Side-chain substitutions in a minibinder against an ESX-1 secretion-associated protein

A phenylalanine, the only one in the target sequence, sits among small and aliphatic side chains on a helical surface of this ESX-1 secretion-associated protein from Actinomycetes. The binder is a helical miniprotein of 94 residues. All structures and outcomes described here are computational predictions, not measurements.

Target sequence: MADGAIDVHVDGLRELGTGLTTLADALGGVLGAVDSLPVDEVAPVLGPVGADFMSALLAATARHREVLAGVARVSDAAGHLVLETGRVYAESDVAGAEAIGAAGAQVSGIEGPAR

Starting binder: DERKKLFLAMLDLMEEALDDDDGDLEAAAEKIREAAASIAEEDDGPSAKSIKKILEAFATIIEEFGKGPGEFAKDAKKMYKSEVRRPKKEVEKQ

Co-folded model of the target and the binder:
């Protein structure tokens, strides 16, 4: 298990990204299910103070959901970058130093024939 | 009035559930759902039904945060404590 520490780091970043994406999606579903609640269910009964509270609660949830989605994308991108950097160095004997520059160009496209 | 009293009681319940140091957000959600069910047994009026819907929505939201990464559950807990405490000040001014 010679490179297990790098693999654990990458797995942790990818798992965090996945967990945050799952959370953001779940919150999006809940927000969609209750988006009319402040106007349709709360305001007519509890008045504007109740409706404002519920609206603020949902708005805070929505803002936090956007933050979670952003962090998830950063975590996932960081995991990909670590994997790509490690692959370039593993391939780096004589020709591999130039591959870092070419891999920058190749990261926008696949280096191999799968393109 | 009765609506105002029920609303304040709801906010106190939500704050208490969030302040429980022994529970996480999934446990807090369970407490809130139990309280919502108890309200429905005692009062079928429109105010009680509206409060029950708020509590169930909130429980579902914090339950999802409780399933997520722990650092983000802690941040959510702080955020919702603030959201609950703010309207108490507003209502008390009236």
């Amino acid at each position: 298990m010679a490179d297990g520490a790098i693999d654990v780091h990458v797995d942790g970043l990818r798992e965090l990204g996945t967990g945050l994406t799952t959370l953001a999606d779940a919150l999006g579903g809940v927000l969609g299910a209750v988006d009319s609640l402040p106007v349709d269910e709360v305001a007519p009964v509890l008045g504007p103070v109740g409706a404002d509270f519920m609206s603020a609660l949902l708005a805070a949830t929505a803002r936090h959901r956007e933050v979670l989605a952003g962090v998830a994308r950063v975590s996932d991108a960081a995991g990909h970058l670590v994997l790509e950097t490690g692959r370039v160095y593993a391939e780096s004997d004589v020709a591999g130093a130039e591959a870092i520059g070419a891999a920058g160009a190749q990261v926008s496209g696949i280096e191999g024939p799968a393109r | 009035d009765e609506r105002k009293k029920l609303f304040l009681a709801m906010l106190d319940l939500m704050e208490e559930a969030l302040d429980d140091d022994d529970g996480d957000l999934e446990a807090a959600a369970e407490k809130i759902r139990e309280a919502a069910a108890s309200i429905a047994e005692e009062d079928d009026g429109p105010s009680a039904k509206s409060i029950k819907k708020i509590l169930e929505a909130f429980a579902t939201i914090i339950e999802e945060f409780g399933k997520g990464p722990g650092e983000f559950a802690k941040d959510a807990k702080k955020m919702y404590k603030s959201e609950v405490r703010r309207p108490k000040k507003e209502v008390e001014k009236q």

Initially, the binder's first helix surrounds that residue, target Phe53, with Phe7, Met10, Leu11 and Met14, while its third and fourth helices cover the adjoining surface. Each trial is made from, and compared with, the current lead, which at first is the starting binder.

The first trial, Phe7Val/Met79Leu/Glu83Tyr, is predicted to impair binding severely. In the lead, binder Phe7 lies against target Val49, Gly50 and Phe53, binder Met79 against target Ala60 and His64, and binder Glu83 against target Ala60. The variant cannot be placed reliably on the target, and no single substitution can be blamed.

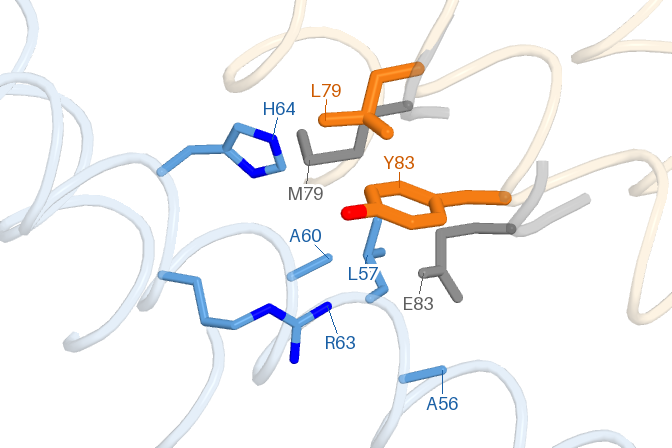
Glu83Tyr and Met79Leu near target Ala56, Leu57, Ala60, Arg63 and His64, with old side chains in gray, new ones in orange and target residues in blue. Dashes in these pictures mark polar contacts in a single prediction; only those that persist from model to model count as bonds in the text.

With Phe72Ile alone, computed binding falls steeply. The original ring, on the binder's fourth helix, rests on target Leu20 and Leu68, whereas the variant has no dependable bound arrangement. Isoleucine is also hydrophobic, so its shorter, β-branched shape may be the difficulty.

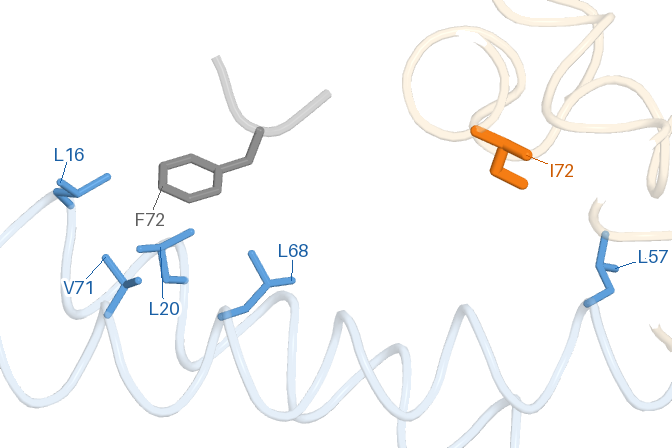
Phe72Ile, overlaid on the earlier design's pose, near target Leu16, Leu20, Leu68 and Val71.

Lys53Glu/Phe72Ser/Ala76Lys likewise makes the modelled interaction far weaker, leaving the binding mode uncertain. Binder position 53 now brings a negative charge to where lysine lay against target Glu41, serine replaces the ring on the target leucines, and lysine replaces an alanine that grazed target His64. Any of these could contribute.

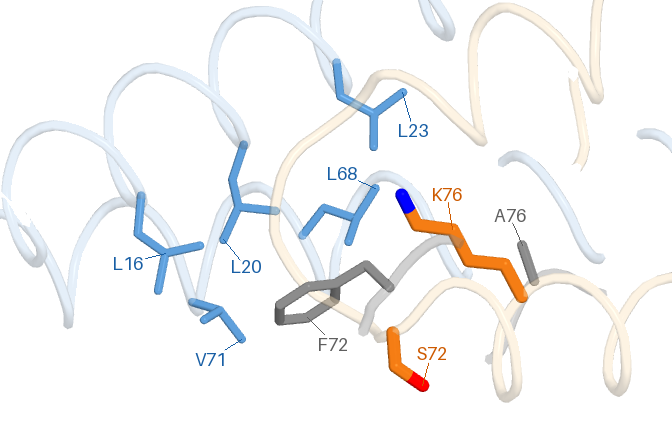
Phe72Ser and Ala76Lys, overlaid on the earlier design's pose, near target Leu20, Leu23, Leu68 and Val71.

For Phe7Ile/Ser47Lys/Ile54Phe, computed binding goes down sharply. Binder residue 7 keeps target Val49 and gains Leu46 but loses Gly50 and Phe53, while the new lysine leans on target Val45. On the binder's third helix, residue 54 gives up target Val42 and spreads over Leu37, Pro38, Phe53, Met54 and Leu57. Binder Ser50 loses its hydrogen bond to the backbone of target Glu41, so the broader packing may come at the cost of fit nearby.

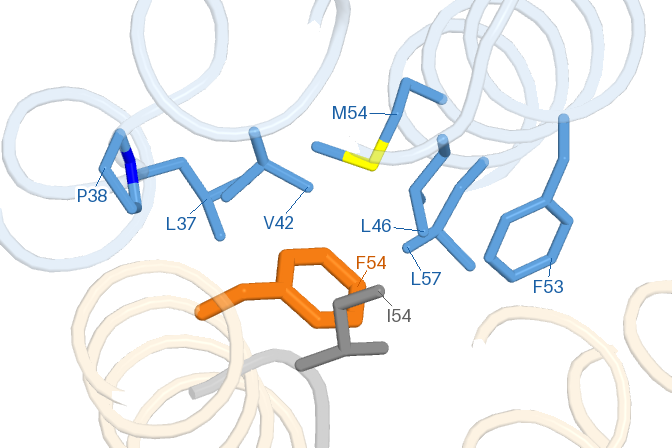
Ile54Phe among target Leu37, Pro38, Val42, Leu46, Phe53, Met54 and Leu57.

Glu64Gln, on the third helix, is predicted to improve binding, and the variant becomes the current lead. Glutamate touched only target Ala26, but glutamine also lies along Gly29 and Val30. A neutral amide is plausibly easier to settle on this nonpolar patch than a carboxylate, particularly with target Asp25 nearby. Contacts shift elsewhere too, with binder Arg3 gaining a hydrogen bond to the backbone of target Ala43.

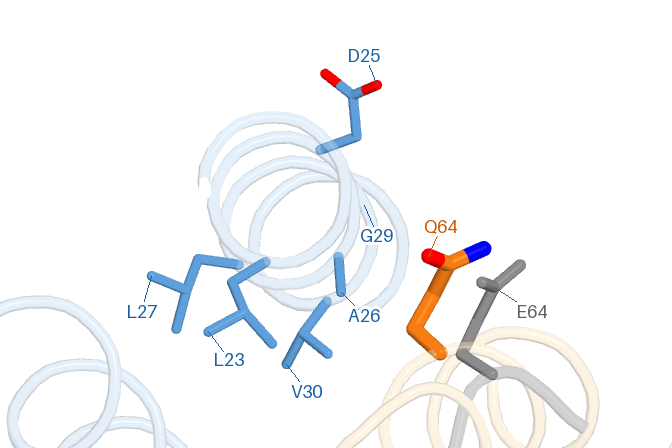
Glu64Gln beside target Asp25, Ala26, Gly29 and Val30.

Gln64Trp at the same position makes the modelled interaction much weaker. Glutamine's packing on target Ala26, Gly29 and Val30 gives way to an unreliable model of the complex. These small residues let a binder helix approach closely, and a rigid indole may not fit the gap.

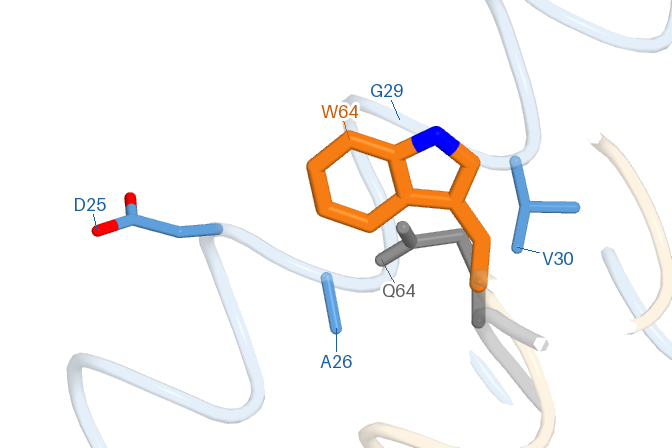
Gln64Trp beside target Asp25, Ala26, Gly29 and Val30.

Computed binding drops heavily with Leu6Ile/Phe72Tyr/Tyr80Pro, and no convincing complex emerges. In the current lead, binder Leu6 only brushes target Val45 and Leu46, binder Phe72 sits on target His64, Val67 and Leu68, and binder Tyr80 covers target Leu57 and hydrogen-bonds to Thr61. Proline removes that bonding group and could distort the fourth helix, although its effect is not isolated.

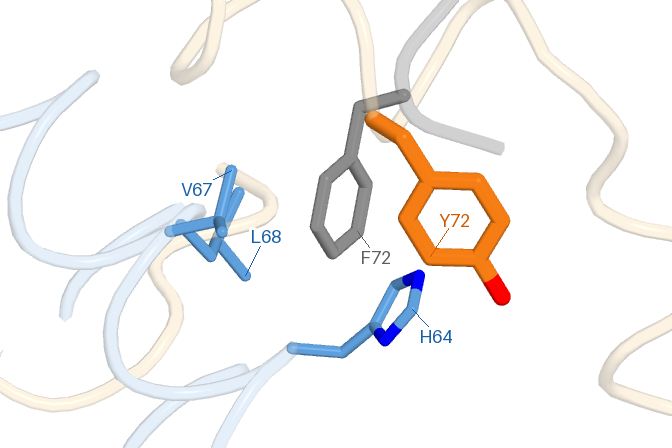
Phe72Tyr, overlaid on the earlier design's pose, near target His64, Val67 and Leu68.

Ala57Phe/Gln64Glu/Phe72Leu is predicted to impair binding greatly. Binder residue 57 trades a small contact with target Leu37 for packing on Val30, Val34, Met54, Leu57 and Leu58. The restored glutamate again reaches only target Ala26, and binder residue 72 moves to target Leu20 and Leu68. Undoing the earlier gain probably contributes, and the new ring may also push the binder out of register.

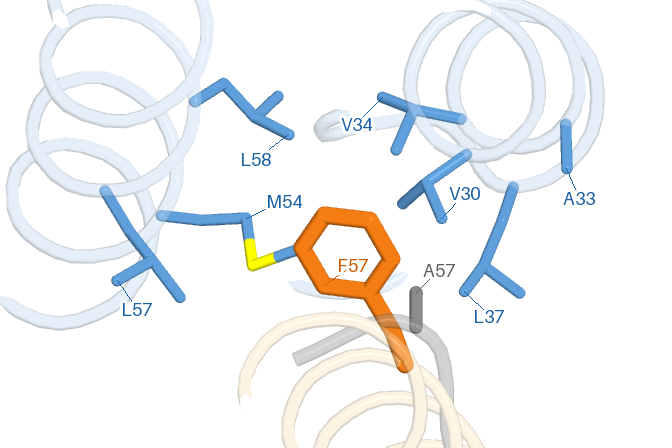
Ala57Phe among target Val30, Ala33, Val34, Leu37, Met54, Leu57 and Leu58.

Pro46Arg leaves computed binding essentially unchanged, and the lead is retained. The binder's proline has no persistent target contact, and arginine merely grazes target Glu41, while binder Lys53 loses its salt bridge to that glutamate. The added charge appears to offer no net benefit.

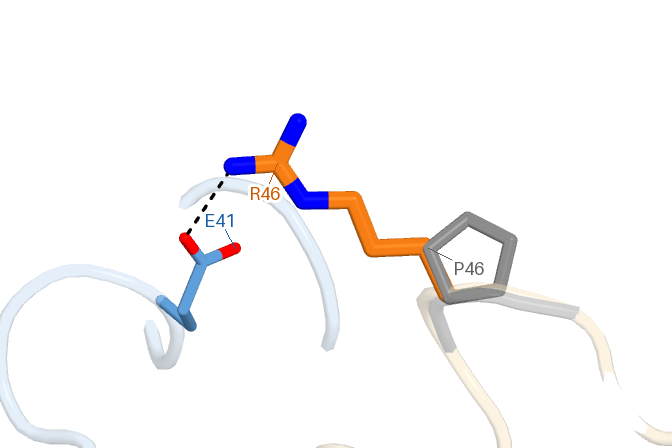
Pro46Arg near target Glu41.

The modelled interaction becomes far weaker with Ile61Ala, which yields no trustworthy placement. Binder Ile61 spans target Ala33 and Val34 on one helix and Thr61 on another. A methyl group probably cannot fill the space between them.

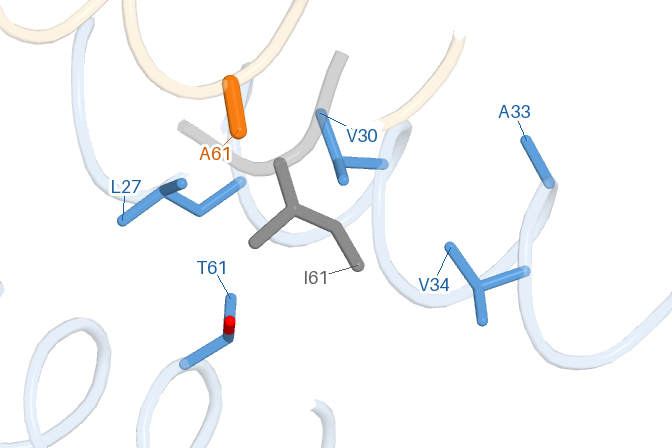
Ile61Ala near target Val30, Ala33, Val34 and Thr61.

With Ser50Val/Met79Asp/Pro87Tyr, computed binding goes up, and all three are carried into the new lead. Binder residue 50 exchanges a hydrogen bond to target Glu41 for packing against it, keeping Val45. Binder Asp79 gives up methionine's contact with target Ala60 but forms a salt bridge with Arg63 and a hydrogen bond with His64, a natural match for this polar patch. Where proline touched only target Phe53, binder Tyr87 also covers target Val49, Asp52 and Ala56 and hydrogen-bonds to the Asp52 backbone. The gain cannot be assigned to any one of them.

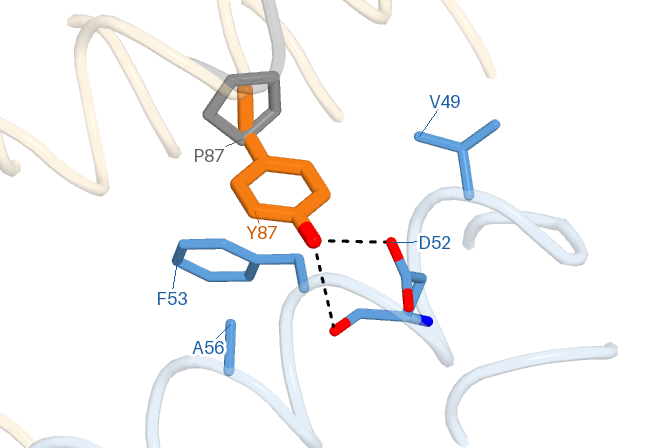
Pro87Tyr beside target Val49, Asp52, Phe53 and Ala56.

Met10Ala makes little difference to the modelled interaction and is not kept. The binder's methionine packs on target Leu46 and Phe53, whereas alanine makes no lasting contact. Binder Val50 picks up target Leu46, which may compensate.

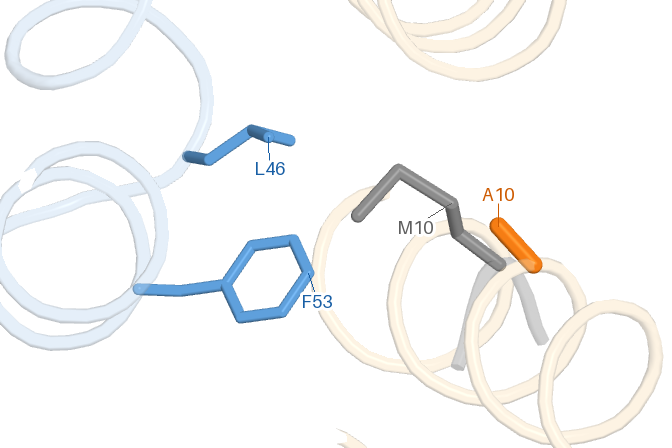
Met10Ala near target Leu46 and Phe53.

Ala76Val also leaves computed binding about level, so the lead stands. Both binder side chains touch only target His64, suggesting room for extra bulk but little to gain from it.

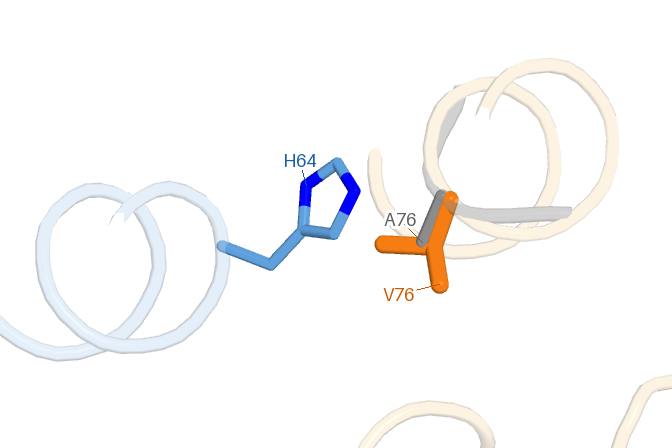
Ala76Val beside target His64.

Ile54Val/Phe72Leu/Ala76Ile is predicted to have no appreciable effect on binding and is not adopted. Binder residue 54 keeps target Pro38 and Met54, and binder residue 76 keeps target His64. Leucine at binder position 72 loses target His64 but holds Val67 and Leu68. An aromatic ring is thus dispensable in this background, and unlike isoleucine, leucine is unbranched at the β-carbon.

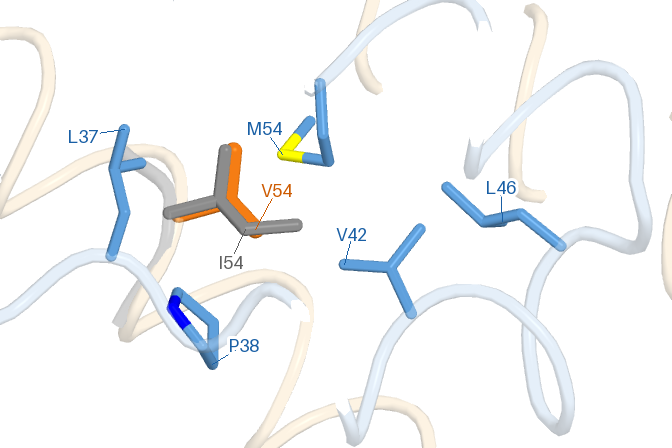
Ile54Val near target Leu37, Pro38, Val42, Leu46 and Met54.

Phe65Arg is predicted to impair binding substantially. The ring, on the binder's third helix, nestles among target Val30, Thr61, His64, Arg65 and Leu68, of which arginine retains only Leu68. Binder Asp79 also loses its salt bridge with target Arg63. A positive charge probably suits this largely nonpolar pocket poorly, especially beside target Arg65.

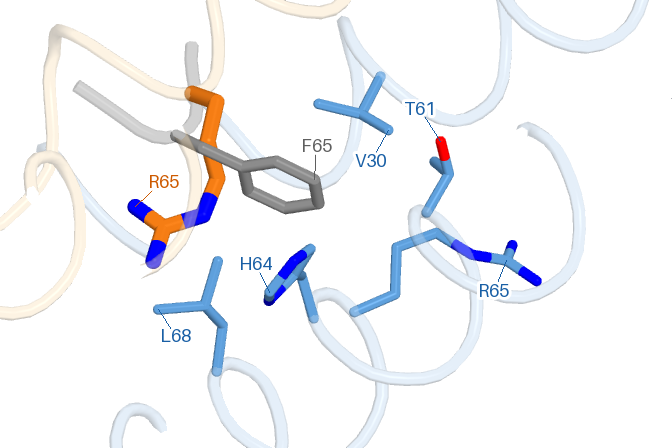
Phe65Arg among target Val30, Thr61, His64, Arg65 and Leu68.

Under Asp24Ser/Gln64Lys/Tyr87Gly, computed binding stays much the same, and the lead is unchanged. Binder residue 24, in a loop, makes no sustained target contact in either form. Lysine preserves glutamine's packing and adds a salt bridge with target Asp25, while glycine surrenders the tyrosine's contacts and only skims target Phe53. A gain may offset a loss, or the tyrosine may matter less than its contacts suggest.

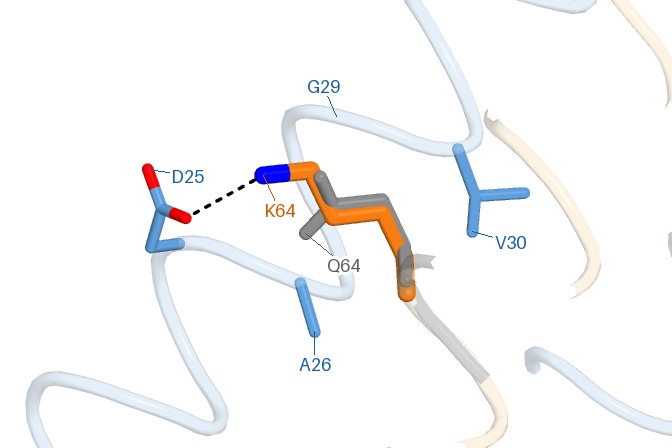
Gln64Lys beside target Asp25, Ala26, Gly29 and Val30.

The best design overall is therefore the starting binder with Ser50Val/Glu64Gln/Met79Asp/Pro87Tyr. Its interface is modelled with confidence, and its predicted binding is far stronger than at the start.

Final binder: DERKKLFLAMLDLMEEALDDDDGDLEAAAEKIREAAASIAEEDDGPSAKVIKKILEAFATIIEQFGKGPGEFAKDAKKDYKSEVRRYKKEVEKQ

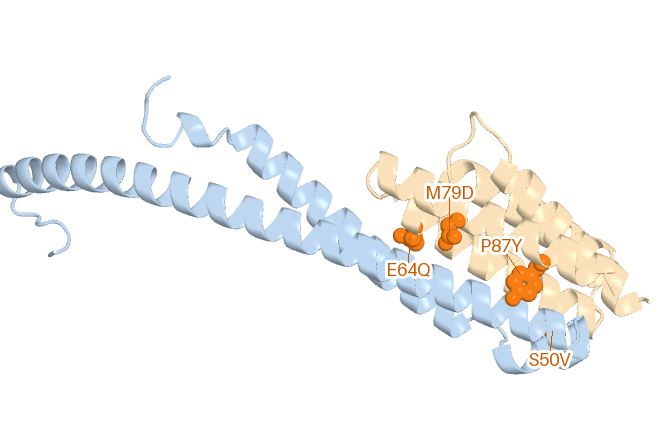
The final complex, with the target in pale blue, the binder in pale orange and side chains that differ from the start as orange spheres.

Against this target, the predictions favor hydrophobic packing along the helices, with polar partners at the margins. The clearest preferences are for isoleucine over alanine at binder position 61, between target Ala33 and Thr61, and phenylalanine over arginine at binder position 65, between target Val30 and Leu68. Binder position 72 accepts phenylalanine or, in the later background, leucine against target Val67 and Leu68. Binder position 64 suits a slender, non-acidic side chain over target Ala26, Gly29 and Val30, with glutamine the best supported.

Evidence from combined substitutions is less certain, but it favors keeping binder Phe7 on target Phe53, binder Tyr80 on target Leu57 and Thr61, and the trio of binder Val50, Asp79 and Tyr87, with the aspartate facing target Arg63 and His64. Binder positions 10, 46 and 76 tolerate some change. The predictions disfavor glutamate or tryptophan at binder position 64, isoleucine at 72 and, more tentatively, bulky rings at 54 and 57, where wider contact comes with weaker computed binding.